# A nanobody against a Bacillota BFN domain

Target, a BFN domain-containing protein from Bacillota: MIEMYVLNVAFFQEGGGFAVLLCDKNNKMVLPIFIGPLEAQSIALALEKQQLPRPITHDLMVNIFQKFGISIQKVVITDIKDGTYYAELYLKDYNNVISVIDSRPSDAIALALRTNSPIYMAPKLIEFTYKYEELIPQ

Starting nanobody: QVQLQESGGGLVQAGGSLRLSCAASGSDLGNFIAGWYRQAPGKQREFVAISFGLLLNYAGSVKGRFTISRDNAKNTVYLQMNSLEPEDTAVYYCNVLDPGGKYWGQGTQVTVSA

Predicted complex (target, then binder):
């Protein structure tokens, strides 16, 4: 597993497309993950550490986790199959039981940012990355 | 299955211009990352240009001379190459990433004579 951080959220052309950019800790490679506008908004709010007056969905989920003694251990971007991206949430309950929950990468990332949980990428996804210097002007 | 076809290569004198096209077939691409790479004889493939949302980025050696553009309605990516130099001689490859995967074209030869 390769540890990643959220570099930014990028906007694609007229038509409203977005991608979240995950980068490795050594700034060598970037994994773009195509997401919708609401998911992009949620991730952007978390990156900027902004809180709205009312909790949005991902804030509510964190509040529920805290209320029931659930912590996020890690998030893993696991696969791309048939145009769909997959992630796993590793949750620990108050009994120290680990559960692995299927998730969209956008939701997993939004939750990880709000809880400062580590994000990983499966090595099989390296083929979908770009070199850092190709995407980020120097 | 997305397939990429480059065209517009050829022989040109130094200082001249060429426009490369990369047409995608097999499905309509909505949002995608598109780029151009090149490989000269005896060298490794190197980055030329990328179009990534509103971001455009270029290799230092081509900045100011080359322009990447795209026409999403035609599923086509372009590389306008101006002020060509003999060092620009290479096979040029189109690259696309969309939610379905990462795709490469078969390449088009560009030869710049002194």
């Amino acid at each position: 597993m390769i540890e990643m951080y959220v570099l930014n959220v990028a906007f694609f052309q007229e038509g409203g497309g977005f991608a979240v950019l995950l980068c490795d800790k050594n700034n060598k490679m970037v994994l773009p993950i195509f997401i919708g506008p609401l998911e992009a908004q949620s991730i952007a709010l978390a990156l900027e550490k902004q809180q709205l007056p009312r909790p949005i969905t991902h804030d509510l989920m964190v509040n529920i986790f805290q209320k029931f003694g659930i912590s996020i251990q890690k998030v893993v971007i696991t696969d791309i199959k048939d145009g769909t991206y997959y992630a796993e949430l590793y949750l620990k309950d108050y009994n120290n039981v680990i559960s692995v929950i299927d998730s969209r990468p956008s939701d997993a990332i939004a939750l990880a940012l709000r809880t400062n949980s580590p994000i990983y990428m499966a090595p099989k996804l390296i083929e979908f990355t770009y070199k850092y210097e190709e995407l980020i002007p120097q | 299955q997305v397939q990429l076809q480059e065209s517009g290569g050829g022989l040109v004198q130094a200082g001249g211009s060429l426009r490369l096209s990369c047409a995608a077939s097999g499905s309509d691409l909505g949002n995608f990352i598109a780029g151009w790479y090149r490989q000269a004889p005896g060298k490794q493939r190197e980055f030329v240009a990328i179009s990534f949302g509103l971001l455009l980025n270029y290799a230092g050696s081509v900045k100011g001379r080359f322009t990447i553009s795209r026409d999403n309605a035609k599923n086509t990516v372009y590389l306008q190459m101006n002020s060509l130099e003999p060092e620009d001689t290479a096979v040029y490859y189109c690259n696309v990433l969309d939610p379905g995967g990462k795709y490469w074209g078969q390449g088009t030869q560009v030869t710049v004579s002194a």

The site combined a largely hydrophobic patch on the target's strands (F12, L21, P32, F34), the E14–G17 turn, and a C-terminal stretch including Y130, E134 and L135. Residues are numbered sequentially along each chain, without an antibody numbering scheme. All structures and outcomes here are predictions, with no measured affinities behind them.

## CDR3 and the target's C-terminal stretch

The first variant, N95Y, replaced a binder asparagine in CDR3 that hydrogen-bonded to target Y130. The calculation strongly disfavored it. No reliable pose emerged, perhaps because a bulky ring could not fit where the small amide had met Y130.

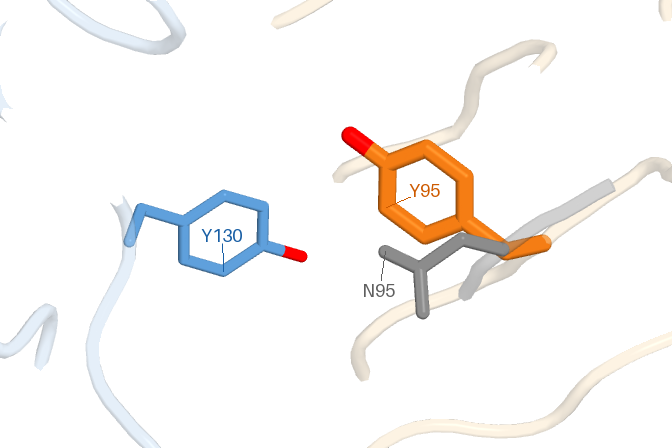
N95Y beside target Y130, with the old side chain in gray, the new one in orange and the target in blue. Here and below, any dashes link polar atoms that lie close in one sampled model; the discussion ignores those that don't recur across predictions.

G30N/L97V altered a CDR1 glycine with no consistent target contact and a CDR3 leucine resting against target P32, F34 and Y130. This pair was also heavily disfavored, and its placement was uncertain. The shorter valine may have underfilled the hydrophobic patch, although G30N could have contributed.

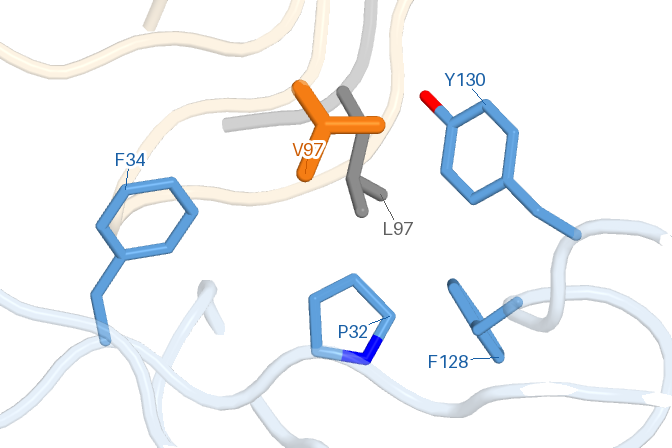
L97V with target P32, F34, F128 and Y130.

L55M/N57G fell in CDR2, where both original residues touched target P137 and N57 hydrogen-bonded to the backbone of target E133 and E134. The calculation went firmly against it. M55 still reached P137, but G57 made no lasting contact, so the lost hydrogen bonds were the likelier cause.

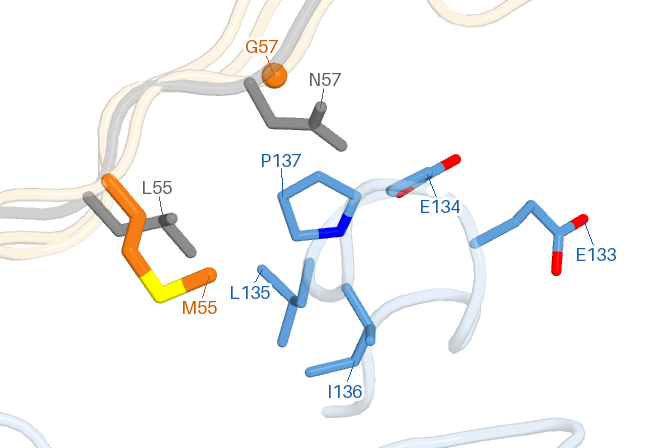
L55M/N57G along target E133 to P137.

G101Y put a ring on a CDR3 glycine that only grazed target F128. The calculation was essentially indifferent, and the replacement was not kept. Y101 lay against target D82 and G83 and hydrogen-bonded to their backbone, showing that added contacts need not improve a design.

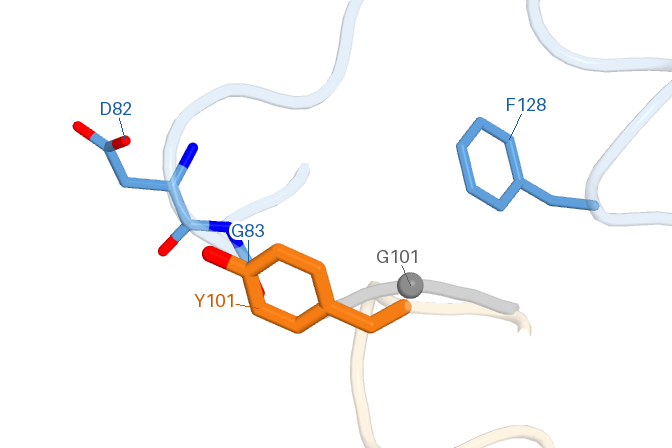
G101Y with target D82, G83 and F128.

In P99F/K102R, the CDR3 proline had touched target F34, while the lysine had leaned on Y130 and hydrogen-bonded to the T129 backbone. The variant was disfavored by a wide margin. Both new residues preserved those interactions, although binder N31 lost F34. The contacts explained little; removing proline may have loosened the loop.

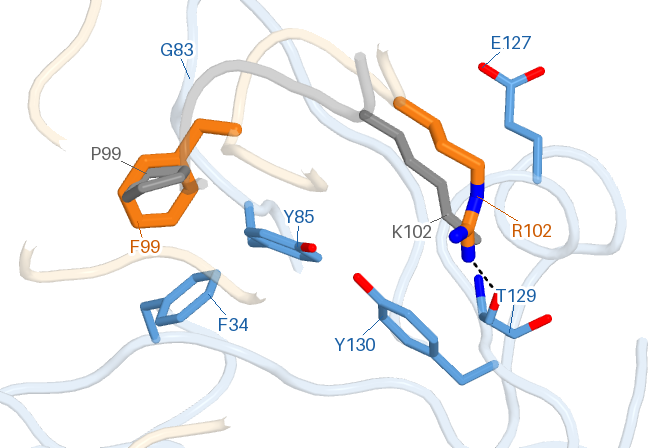
P99F/K102R near target F34, T129 and Y130.

L97I/P99E changed the leucine against target P32, F34 and Y130 together with the proline against F34. It too was strongly disfavored, yielding no dependable pose. Either isoleucine's branching near the backbone or a charge beside an aromatic ring could have been responsible. The starting nanobody remained the best design so far.

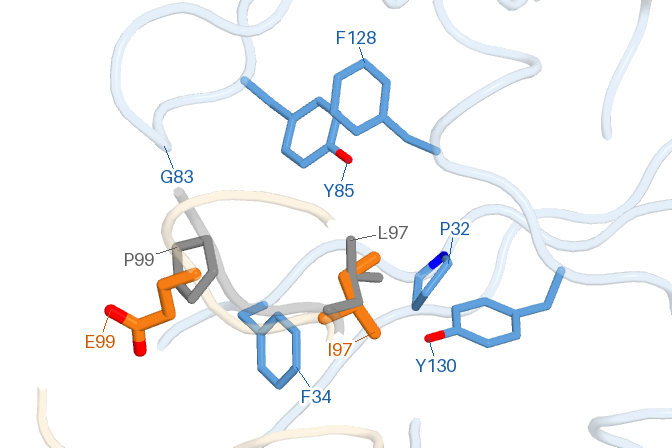
L97I/P99E near target P32, F34 and Y130.

## CDR1 and CDR2 around target F12

F52L replaced a CDR2 ring that sat against target A10, F12, L21 and L135. The calculation favored it, and it became the best design so far. L52 held on to F12 and L135, while binder N57 gained packing against target E134 and binder L55 left P137. A smaller hydrophobic side chain may have let the loop settle more comfortably.

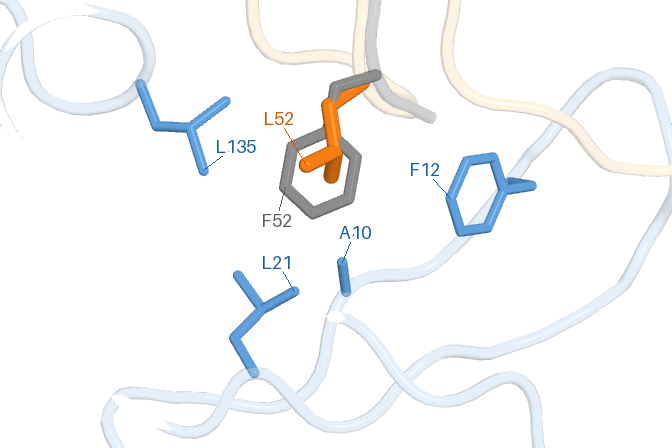
F52L among target A10, F12, L21 and L135.

G30I/N31D came next, in CDR1. G30 had no regular partner, whereas N31 by now touched target F12, G15, G17 and F34 and hydrogen-bonded to the backbone of both glycines. The pair was favored and carried forward. I30 only brushed target E14 and G15. D31 kept the hydrogen bonds and the packing on F12 and G15, despite lying near the like-charged E14. Aspartate plausibly suited the turn's backbone NH groups, but neither replacement was tested alone.

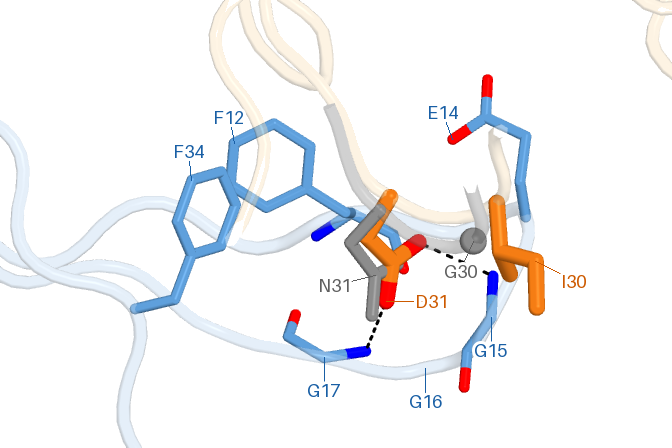
G30I/N31D at target F12 and the E14–G17 turn.

L54F/L55P altered two CDR2 leucines, the first skimming target F11 and Q13, the second now resting on L135. The calculation disfavored this sharply. F54 scarcely reached Q13, P55 made no consistent contact, and binder L52 lost F12. Proline may have distorted the loop, though the new ring could have shared the blame.

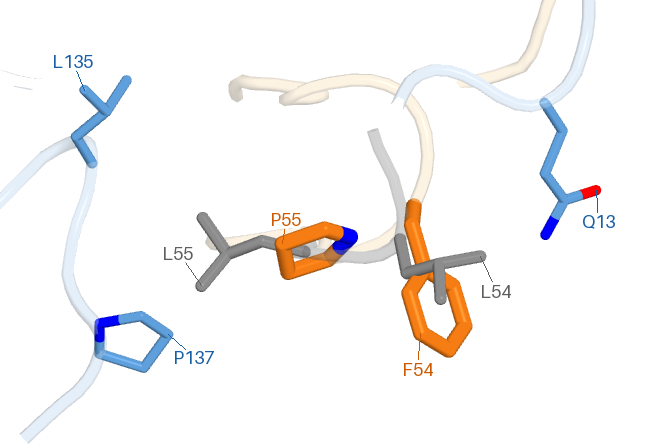
L54F/L55P with target Q13, L135 and P137.

L56I involved a CDR2 residue with no stable target contact. It was neither favored nor disfavored to any clear degree, and leucine stayed. Isoleucine likewise found no partner, which probably explained the tolerance.

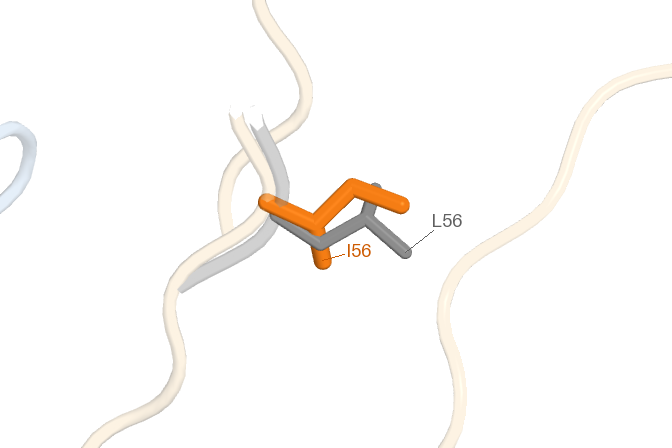
L56I, with no target residue near enough to be drawn.

## Binder position 31 and the glycine turn

D31R reversed the charge of the residue that touched target F12 and G15 and hydrogen-bonded to the G15 and G17 backbone. It was strongly disfavored by the calculation. R31 lost those bonds and only grazed F12 and F34. Although target E14 offered an opposite charge, arginine was probably too long for the turn and lacked a side-chain acceptor.

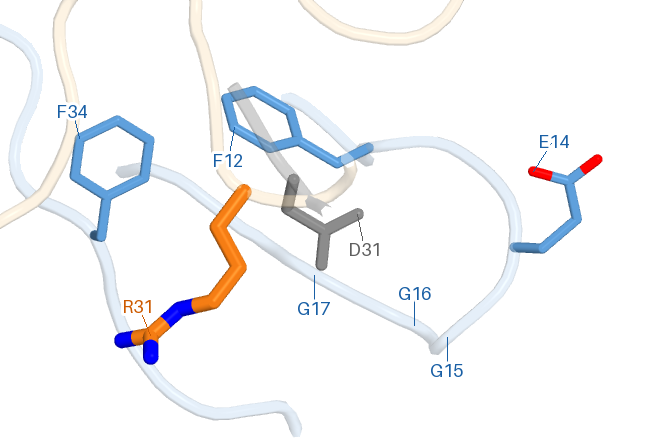
D31R near target F12, E14, G15, G17 and F34.

D31F put an aromatic ring in place of the same hydrogen-bonding aspartate. The result was again heavily disfavored. F31 had no persistent contact, and the loop's packing shifted: binder F32 met target F12 and F34, while binder I33 lost F12. With asparagine and aspartate both accommodated, the position appeared to need a short hydrogen-bond acceptor.

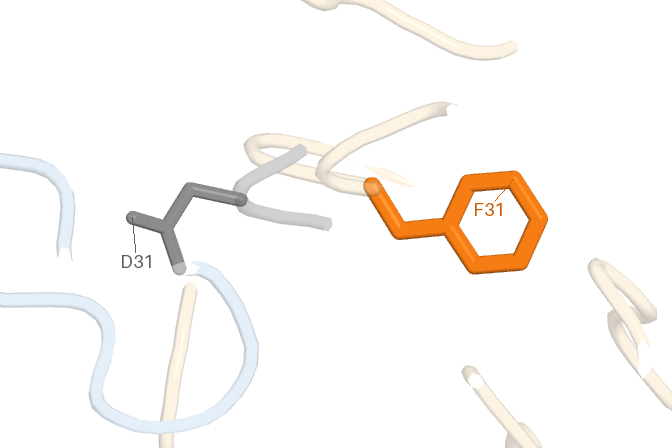
D31F, with the old binder laid onto the new pose and no target residue near enough to be drawn.

## The hydrophobic patch and its edges

L55I/L97M replaced the CDR2 leucine on target L135 and the CDR3 leucine on P32, F34 and Y130. This combination was favored by the calculation and became the best design so far. I55 retained L135, while M97 kept the leucine's partners and added target F128. A flexible, unbranched chain may have fitted these rings better than leucine, valine or isoleucine, but every replacement at 97 came with another, leaving the credit uncertain.

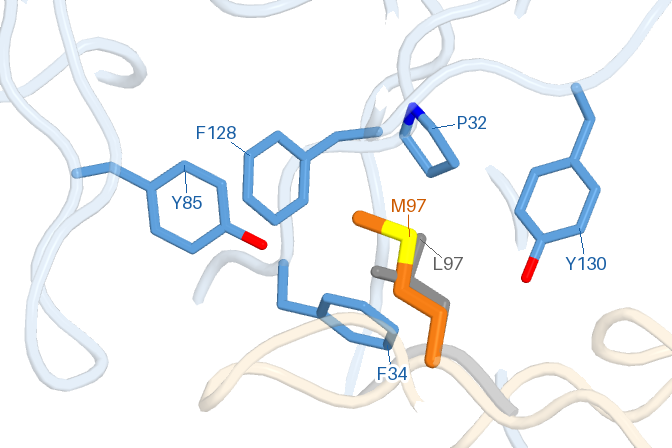
L97M among target P32, F34, F128 and Y130.

N57D/D98E followed. Binder N57 touched target E134 and hydrogen-bonded to the backbone of E133, E134 and I136, while D98 in CDR3 lightly contacted F34 and Y85. The calculation disfavored the pair, though not drastically. D57 still touched E134 but lost the hydrogen bonds, and E98 merely skimmed F34. Aspartate lacks asparagine's side-chain donor and brought negative charge to an acidic stretch, either of which could explain the decline.

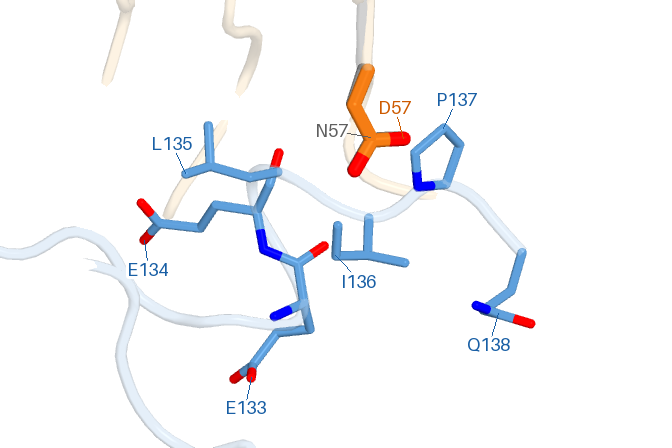
N57D along target E133 to Q138.

G53V added a side chain where the CDR2 glycine had only faint contact with target F11 and F12. It was disfavored by a large margin. V53 packed against both rings and binder N72 gained a hydrogen bond to target E14, but binder L52 lost L21, and I55 moved from L135 to P137. The extra bulk seemed to displace the loop.

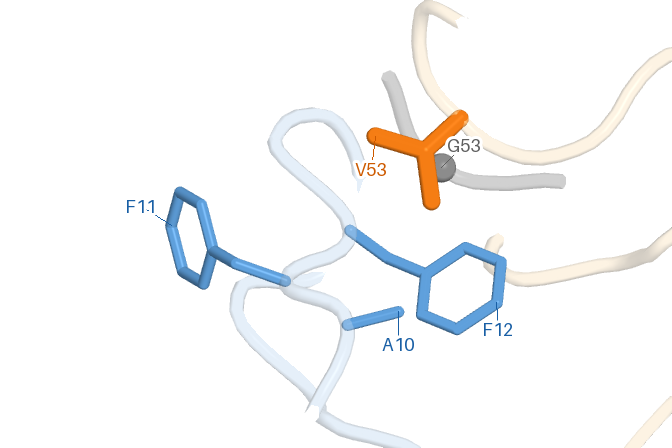
G53V against target A10, F11 and F12.

## What the target wants from a binder

The best design overall carried G30I/N31D/F52L/L55I/L97M. The calculation strongly favored it over the start and predicted its interface with confidence.

Final nanobody: QVQLQESGGGLVQAGGSLRLSCAASGSDLIDFIAGWYRQAPGKQREFVAISLGLILNYAGSVKGRFTISRDNAKNTVYLQMNSLEPEDTAVYYCNVMDPGGKYWGQGTQVTVSA

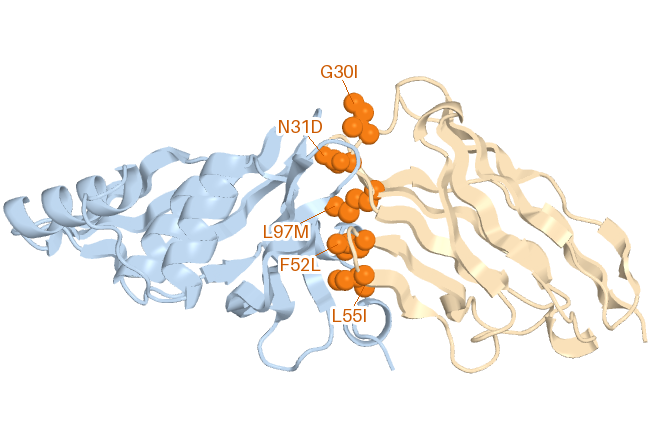
The final complex, with the target in pale blue, the binder in pale orange and side chains that differ from the start as orange spheres.

The predictions favored a hydrophobic center of moderately sized binder side chains: leucine rather than phenylalanine at 52 against target F12, L21 and L135, and, less certainly, isoleucine at 55 against L135 and methionine at 97 among P32, F34, F128 and Y130. Binder I33 and I50 completed this center, and Y37 and F47 met target E134, though none of these was varied.

Around that center, the predictions favored short polar binder residues: aspartate or asparagine at 31 for the glycine turn, asparagine at 57 for the backbone around E134, and asparagine at 95 for Y130. Binder P99 and K102 were best left in place, while the replacements tried at 56 and 101 made little difference. The calculations argued against bulk at 31, 53 and 95 and, from paired replacements only, against proline at 55, glycine or aspartate at 57, and valine or isoleucine at 97.